# Tuning a nanobody against PZ12b

The starting design is a 122-residue nanobody that rests its three CDR loops on a mostly helical face of the bacterial protein PZ12b.

Target sequence: MKKLTTTKRFLKHYKKRVSDKDDEIFKYVVDKLLKGGKLERKFRDHQLSGDLREFRECHLKNDLLLIYQAFEDEIRLIDIGSHAQLFR

Starting nanobody: QVQLQESGGGSVQPGGSLTLSCAASGYTFSLSRMGWFRQAPGKENEGVAAITPLLGTTTYADSVKGRFTISRDNAKDTVYLRMNSLKPEDTAIYYCASTRSRTGGFGNYKYWGQGTQVTVSS

Modelled complex:
């Protein structure tokens, strides 16, 4: 099972942007990532392009996105929010 | 398989201190709310302290506020209970417990350890 790390930015935004209901979905997704499993298609997990290609993105729901890095022994949570919040 | 193992129990005099540890394995500790519970002879199991996984928000029973401190070390998959100013009424078997729920304080814990005895007497 991989290690979980977070950025300060992620924790700040997790507190503000993730409801208790969203937290159930969030923990499901992160648990699968930590176990090295593939996410179901509905989460639209993918590598970002261009200068951001070191990052991955998945959709916890329609407009709640998780930005993360996946290493051999680590999942690093970078940020969380809507598309507008993350990419404006 | 999920395993929780408490340690650090023992006998102390009133006013003394102990620190309990709970080592976790077989599940994702870093995503779990951890709790300490206790059961004194002839009494129901009661919640003592709980801590959330990411934000580290703590909850305490009124009877232990100011005396007990819960903390966690996600690198070691370990939760702690520092107990200061111990009283005879703190005598109990102390249990570590784990749940995936973010809410609920002391409710709905799924995984439990075997317990460690704390005895406070002169």
């Amino acid at each position: 099972m991989k290690k979980l790390t977070t950025t300060k930015r992620f924790l700040k935004h997790y507190k503000k942007r993730v409801s208790d209901k969203d937290d159930e979905i969030f923990k499901y997704v992160v648990d699968k990532l930590l176990k090295g499993g593939k996410l179901e298609r509905k989460f639209r997990d993918h590598q970002l392009s261009g200068d951001l290609r070191e990052f991955r993105e998945c959709h916890l729901k329609n407009d709640l996105l998780l930005i993360y890095q996946a290493f051999e022994d680590e999942i690093r949570l970078i940020d969380i929010g809507s598309h507008a919040q993350l990419f404006r | 398989q999920v395993q929780l193992q408490e340690s650090g129990g023992g006998s102390v005099q009133p006013g003394g201190s102990l620190t309990l540890s709970c080592a976790a394995s077989g599940y994702t500790f870093s995503l779990s709310r951890m709790g300490w519970f206790r059961q004194a002879p002839g009494k129901e199991n009661e919640g003592v302290a709980a801590i959330t996984p990411l934000l580290g928000t703590t909850t305490y029973a009124d009877s232990v506020k100011g005396r007990f401190t819960i903390s966690r070390d996600n690198a070691k998959d370990t939760v702690y209970l520092r107990m200061n100013s111990l009283k005879p009424e703190d005598t109990a078997i102390y249990y570590c417990a784990s749940t995936r729920s973010r809410t609920g304080g002391f409710g709905n814990y799924k995984y439990w350890g075997q317990g460690t005895q704390v005895t406070v007497s002169s």

Residues are numbered sequentially along each chain, without an antibody numbering scheme. In CDR1, T28 touches target M1 and hydrogen-bonds to target D31, while S30 and L31 lie against target L4. In CDR2, L54 and L55 meet target Y14 from two neighbouring positions. In CDR3, R100 hydrogen-bonds to target K27, and R102 forms salt bridges with target D20 and D23.

All structures and binding effects here are computed, not measured, and may be mistaken. Each candidate mutates the working design, the best nanobody so far, and is compared with it.

## Candidate 1

The mutation is R100→W in CDR3. The arginine makes hydrogen bonds with target K27, involving the backbone.

The candidate ranks far higher and becomes the working design. W100 retains a backbone hydrogen bond to target K27 and packs against target K27 and D31, although binder L31 loses contact with target L4. The indole probably helps by covering the lysine's aliphatic stem without placing a second positive charge beside it.

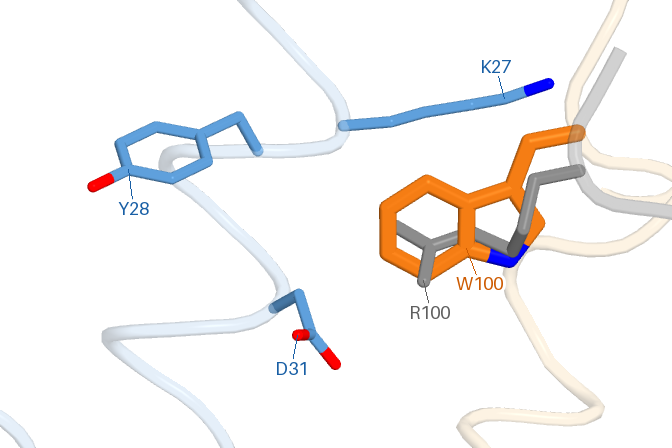
R100→W beside target K27, Y28 and D31, with the old side chain gray, the new one orange and target residues blue. Throughout, dashed lines are the polar contacts of just the one model drawn; a bond that most other predictions lack is treated as absent in the text.

## Candidate 2

S30→M in CDR1 is paired with L55→I in CDR2. The serine grazes target L4 and L34, and the leucine rests on target Y14 and K15.

The modelled interface deteriorates sharply. Yet M30 packs on both target leucines and I55 keeps its predecessor's partners, while binder T103 loses touch with target D20. These contacts do little to explain so large a drop.

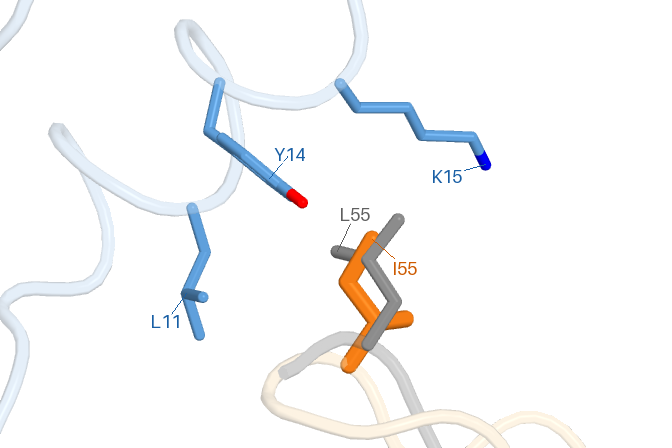
L55→I near target L11, Y14 and K15.

## Candidate 3

Two adjacent CDR2 residues change, L54→K and L55→I. Both leucines contact target Y14, with L54 also reaching target F26 and L55 target K15.

By the model, this nanobody is much less likely to bind, and it has no reliable docking position. Burying a charge against aromatic rings may be costly, but I55 also appears in candidate 2 and could share the blame.

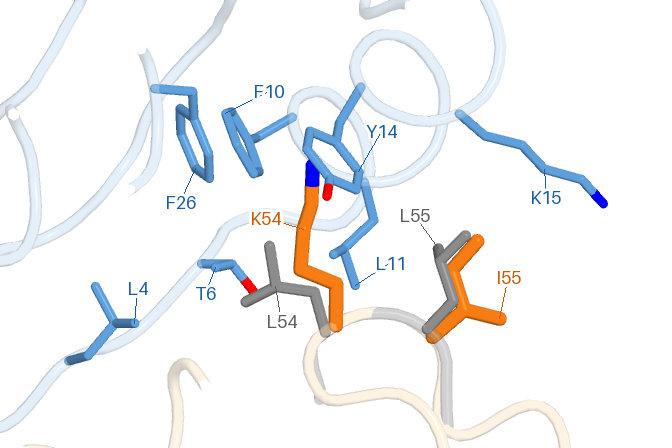
L54→K and L55→I overlaid on the working design's pose, near target L11, Y14, K15 and F26.

## Candidate 4

Here S30→G accompanies R102→K. S30 only brushes target L4 and L34. In CDR3, R102 pairs with target D20 and D23 and hydrogen-bonds to the backbone of target V18 and S19.

The pair is expected to reduce affinity. G30 still skims target L4, and K102 lies against both aspartates without the salt bridges or backbone bonds. Positive charge alone may not replace arginine's broad array of hydrogen-bond donors, though the flexible glycine could also contribute.

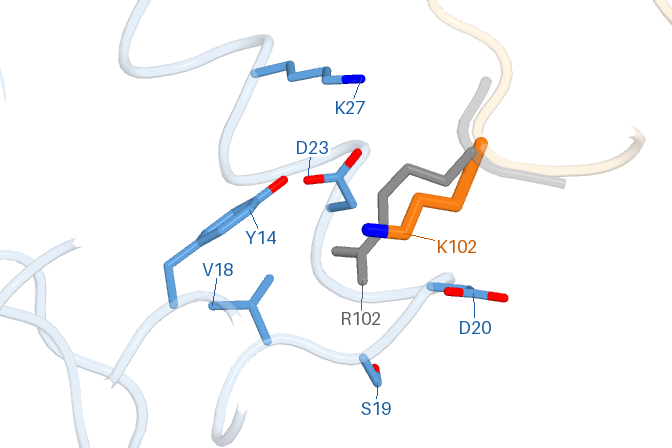
R102→K among target V18, S19, D20 and D23.

## Candidate 5

The single mutation L55→Y replaces the leucine that sits on target Y14 and K15.

It ranks lower. Y55 packs on target L11 and K15 and hydrogen-bonds to the L11 backbone, but it leaves target Y14, and binder R102 loses its packing on target D20. The new bond apparently cannot repay the loss of leucine's fit against the target's ring.

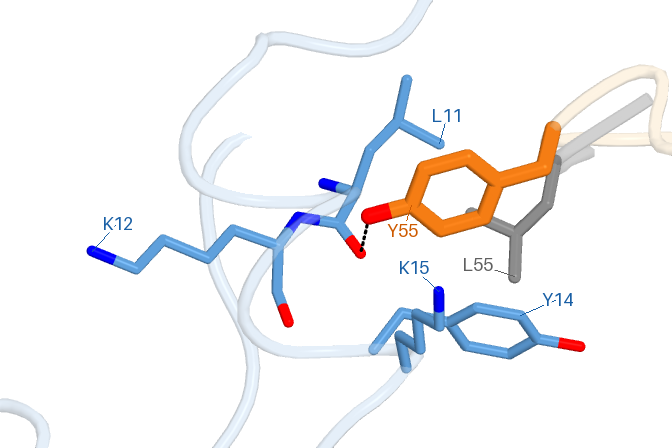
L55→Y next to target L11, K12, Y14 and K15.

## Candidate 6

S101→K and T103→S flank R102 in CDR3. S101 has no lasting contact with the target, while T103 leans on target D20.

The modelled interface improves, and both mutations enter the working design. K101 forms a salt bridge with target E24, and S103 hydrogen-bonds to target D20. Each plausibly complements this acidic patch, though their separate contributions are unknown.

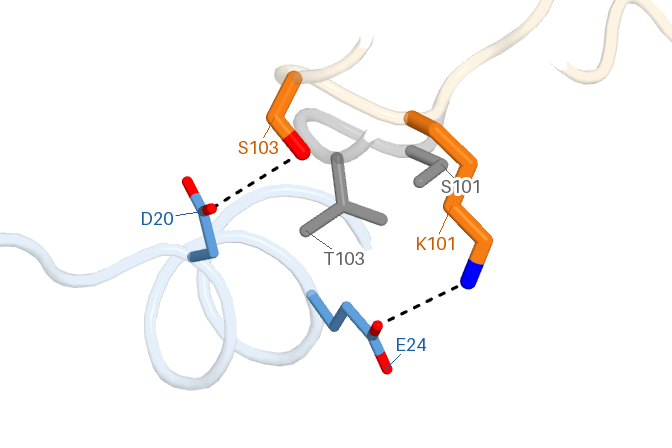
S101→K and T103→S with target D20 and E24.

## Candidate 7

This candidate combines L54→V and R102→N. L54 packs against target Y14 and F26, while R102 engages target Y14, V18, S19, D20 and D23.

Predicted affinity falls. V54 reaches only target Y14. N102 hydrogen-bonds to target D23 and K27, but the arginine's salt bridges and backbone bonds vanish, as do the bonds from binder K101 and S103. Binder L31 does gain contact with target L34. Both replacements seem too short for their sites, and either could drive the result.

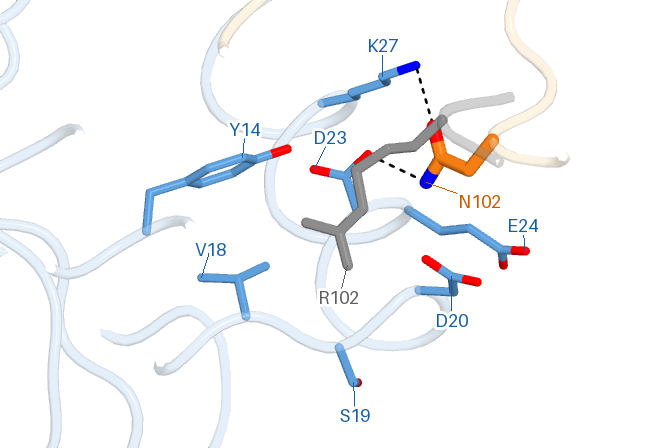
R102→N surrounded by target Y14, V18, S19, D20, D23 and K27.

## Candidate 8

Phenylalanine enters twice, as L31→F and R102→F. L31 sits against target L4, V30 and D31, with a backbone hydrogen bond to target K27. R102 bridges to target D20 and D23.

The candidate ranks far lower, and the model cannot place it with confidence. A phenyl ring offers none of arginine's polar bonds and may also fit poorly at position 31.

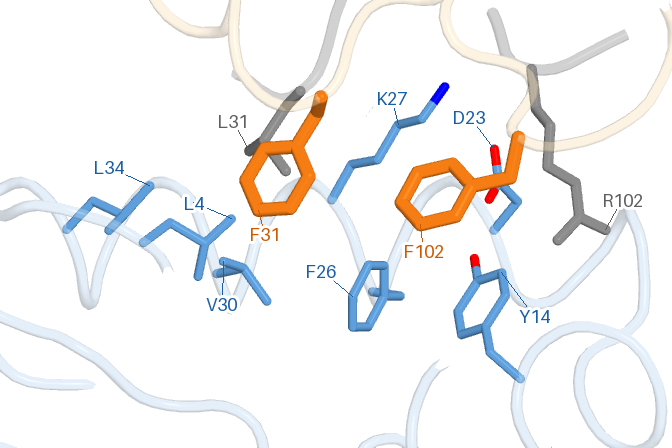
L31→F and R102→F with target L4, Y14, D23, K27 and V30.

## Candidate 9

L31→W and W100→L exchange residue types between CDR1 and CDR3. L31 packs on target L4, V30 and D31, and W100 covers target K27.

The exchange is expected to reduce affinity greatly, and no dependable pose emerges. Composition is unchanged, so placement presumably matters: tryptophan may crowd position 31, leucine may cover too little at 100, or both.

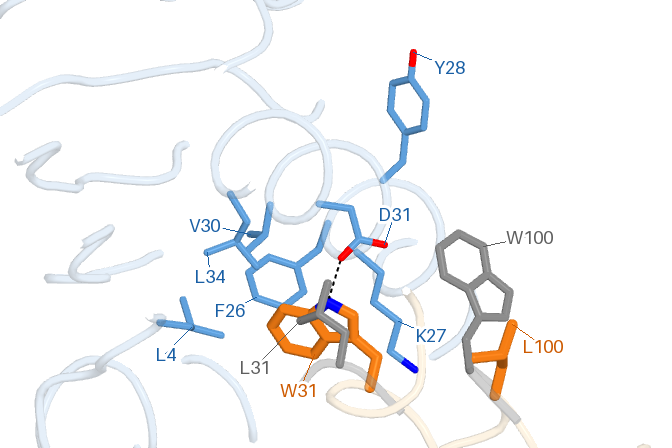
L31→W and W100→L near target L4, K27, V30 and D31.

## Candidate 10

The CDR2 leucines change by L54→N and L55→W. Between them they contact target L11, Y14, K15 and F26.

Binding becomes far less likely by the model, which leaves the pose uncertain. A polar amide may suit the aromatic patch poorly, and an indole may be too bulky beside it.

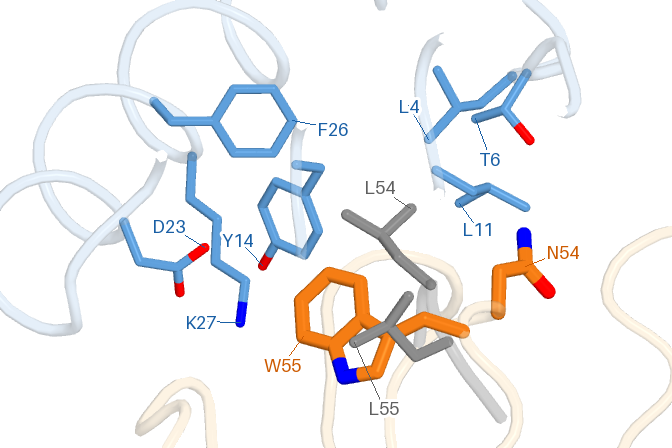
L54→N and L55→W superimposed on the working design's pose, near target L11, Y14 and F26.

## Candidate 11

K101→L and S103→K move a lysine along CDR3. K101 pairs with target E24, and S103 hydrogen-bonds to target D20.

This arrangement ranks lower. K103 packs on target D20 and forms a salt bridge with it, while L101 merely grazes target K27. The new ion pair seems not to compensate for the two bonds given up.

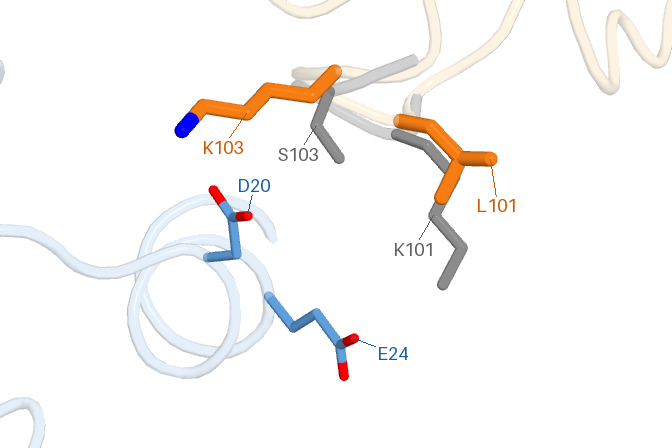
K101→L and S103→K facing target D20 and E24.

## Candidate 12

The mutations are S30→A in CDR1 and T57→D in CDR2. S30 now rests on target L4, whereas T57 makes no consistent target contact.

Together they are expected to enhance affinity, and both join the working design. A30 touches target L4 only lightly, and D57 finds no steady partner, so the contacts leave the gain unexplained.

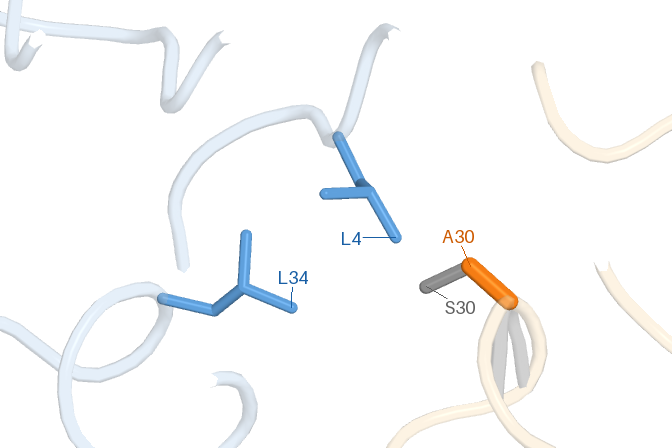
S30→A beside target L4 and L34.

## Candidate 13

L54→F is combined with S103→E. The leucine contacts target Y14 and F26, and the serine bonds to target D20.

The modelled interface deteriorates markedly. F54 keeps both partners and adds target L4 and L11, but binder L55 loses target Y14. E103 brings a negative charge close to target D20. Repulsion is a likely cost, and the larger ring may also disturb its neighbour.

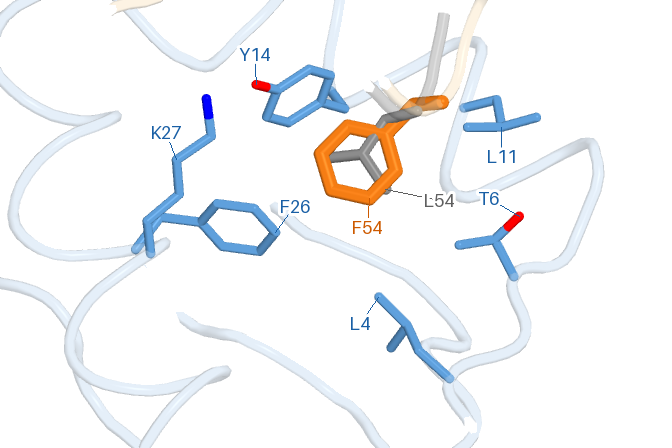
L54→F among target L4, L11, Y14 and F26.

## Candidate 14

Two alanines come in, S32→A in CDR1 and P53→A in CDR2. S32 has no stable target contact, and P53 just brushes target K27.

The candidate ranks higher, so the working design takes both. Neither alanine touches the target steadily, and binder R102 even loses its hydrogen bond to target Y14 and its salt bridge with target D23. The loops may settle more comfortably, but the contacts do not show why it does better.

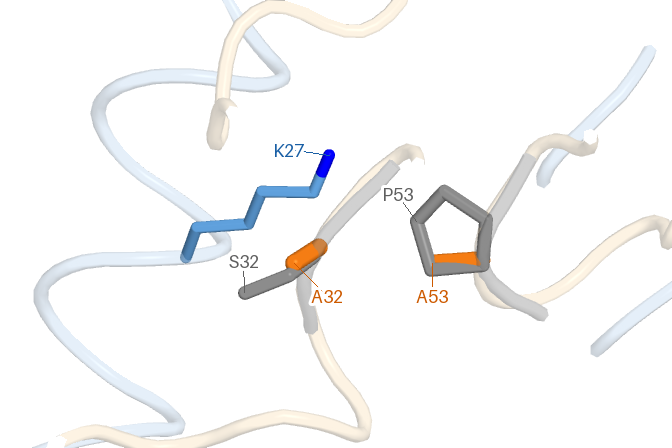
S32→A and P53→A shown with target K27.

## Candidate 15

L31→A comes with K101→H. L31 packs against target K27, V30 and D31, while K101 forms the salt bridge to target E24.

A large loss of affinity is predicted, with no trustworthy pose. Alanine probably leaves a gap against the helix, and the shorter, mostly neutral histidine would be a weaker partner for glutamate.

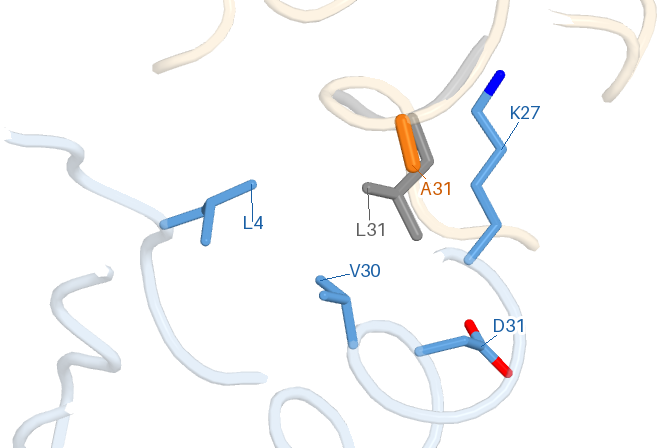
L31→A near target L4, K27, V30 and D31.

## Candidate 16

This pair is L54→T and L55→F. L54 lies on target Y14 and F26, and L55 on target L11, Y14 and K15.

The ranking drops steeply, and the model settles on no clear placement. Threonine may be too short and polar, while phenylalanine may share the poor fit suggested by tyrosine at 55.

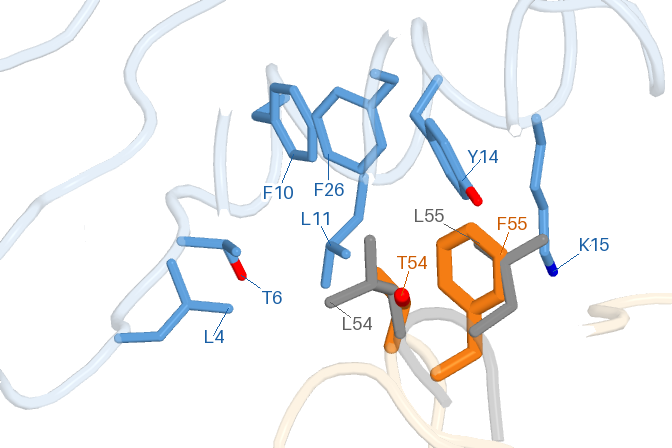
L54→T and L55→F with target L11, Y14, K15 and F26.

## Candidate 17

L31→D and L54→I alter one leucine each in CDR1 and CDR2. The first contacts target K27, V30 and D31, the second target Y14 and F26.

The model finds this nanobody much less likely to bind and cannot dock it reliably. Aspartate would put a charge against target V30 and near the like-charged target D31. That may suffice, so isoleucine's own effect remains unclear.

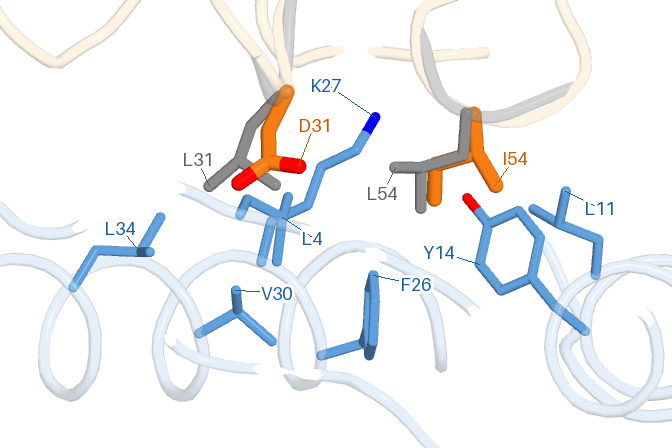
L31→D and L54→I laid over the working design's pose, near target Y14, F26, K27 and V30.

## Candidate 18

L54→Y is joined by R102→V. L54 packs on target Y14 and F26. R102 packs on target Y14 and D23, pairs with target D20 and bonds to the backbone of target V18 and S19.

The candidate ranks much lower, without a convincing pose. Valine cannot supply arginine's polar network, and tyrosine may overfill the space at 54.

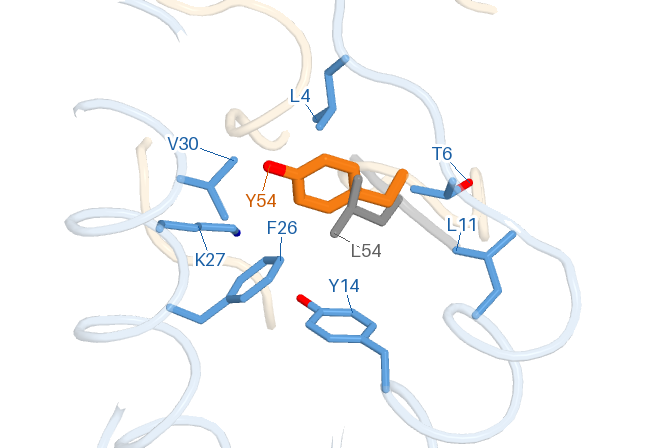
L54→Y overlaid on the working design's pose, among target L4, L11, Y14 and F26.

## The resulting design

The best design is candidate 14, carrying S30→A, S32→A, P53→A, T57→D, R100→W, S101→K and T103→S. It ranks far higher than the start, and its interface is predicted with confidence.

Final nanobody: QVQLQESGGGSVQPGGSLTLSCAASGYTFALARMGWFRQAPGKENEGVAAITALLGDTTYADSVKGRFTISRDNAKDTVYLRMNSLKPEDTAIYYCASTWKRSGGFGNYKYWGQGTQVTVSS

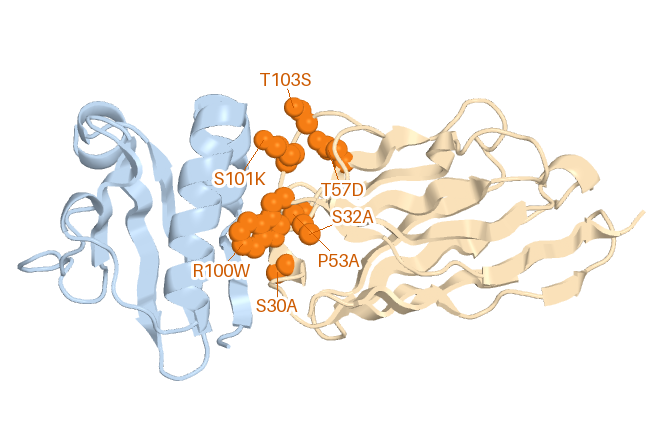
The whole final complex, with the target pale blue, the nanobody pale orange and side chains that differ from the start as orange spheres.

## What PZ12b wants from a binder

The predictions favor leucine at three binder positions: 31 against target K27, V30 and D31, 54 against target Y14 and F26, and 55 against target L11, Y14 and K15. Every candidate replacing one ranks lower, although only L55→Y is tested alone. At the edge, binder T28 keeps its hydrogen bond to target D31, and a small alanine at 30 sits by target L4.

In CDR3 they favor tryptophan at 100 over target K27 and D31, the one gain traceable to a single mutation. The acidic patch is best met by lysine at 101 for target E24, arginine at 102 for target D20 and the V18–S19 backbone, and serine at 103 for target D20.

The predictions argue against charged or bulky replacements for the leucines, against giving up R102, and against an acid beside target D20. Extra contacts alone are a poor guide, since some lower-ranked candidates add them and some higher-ranked ones add none.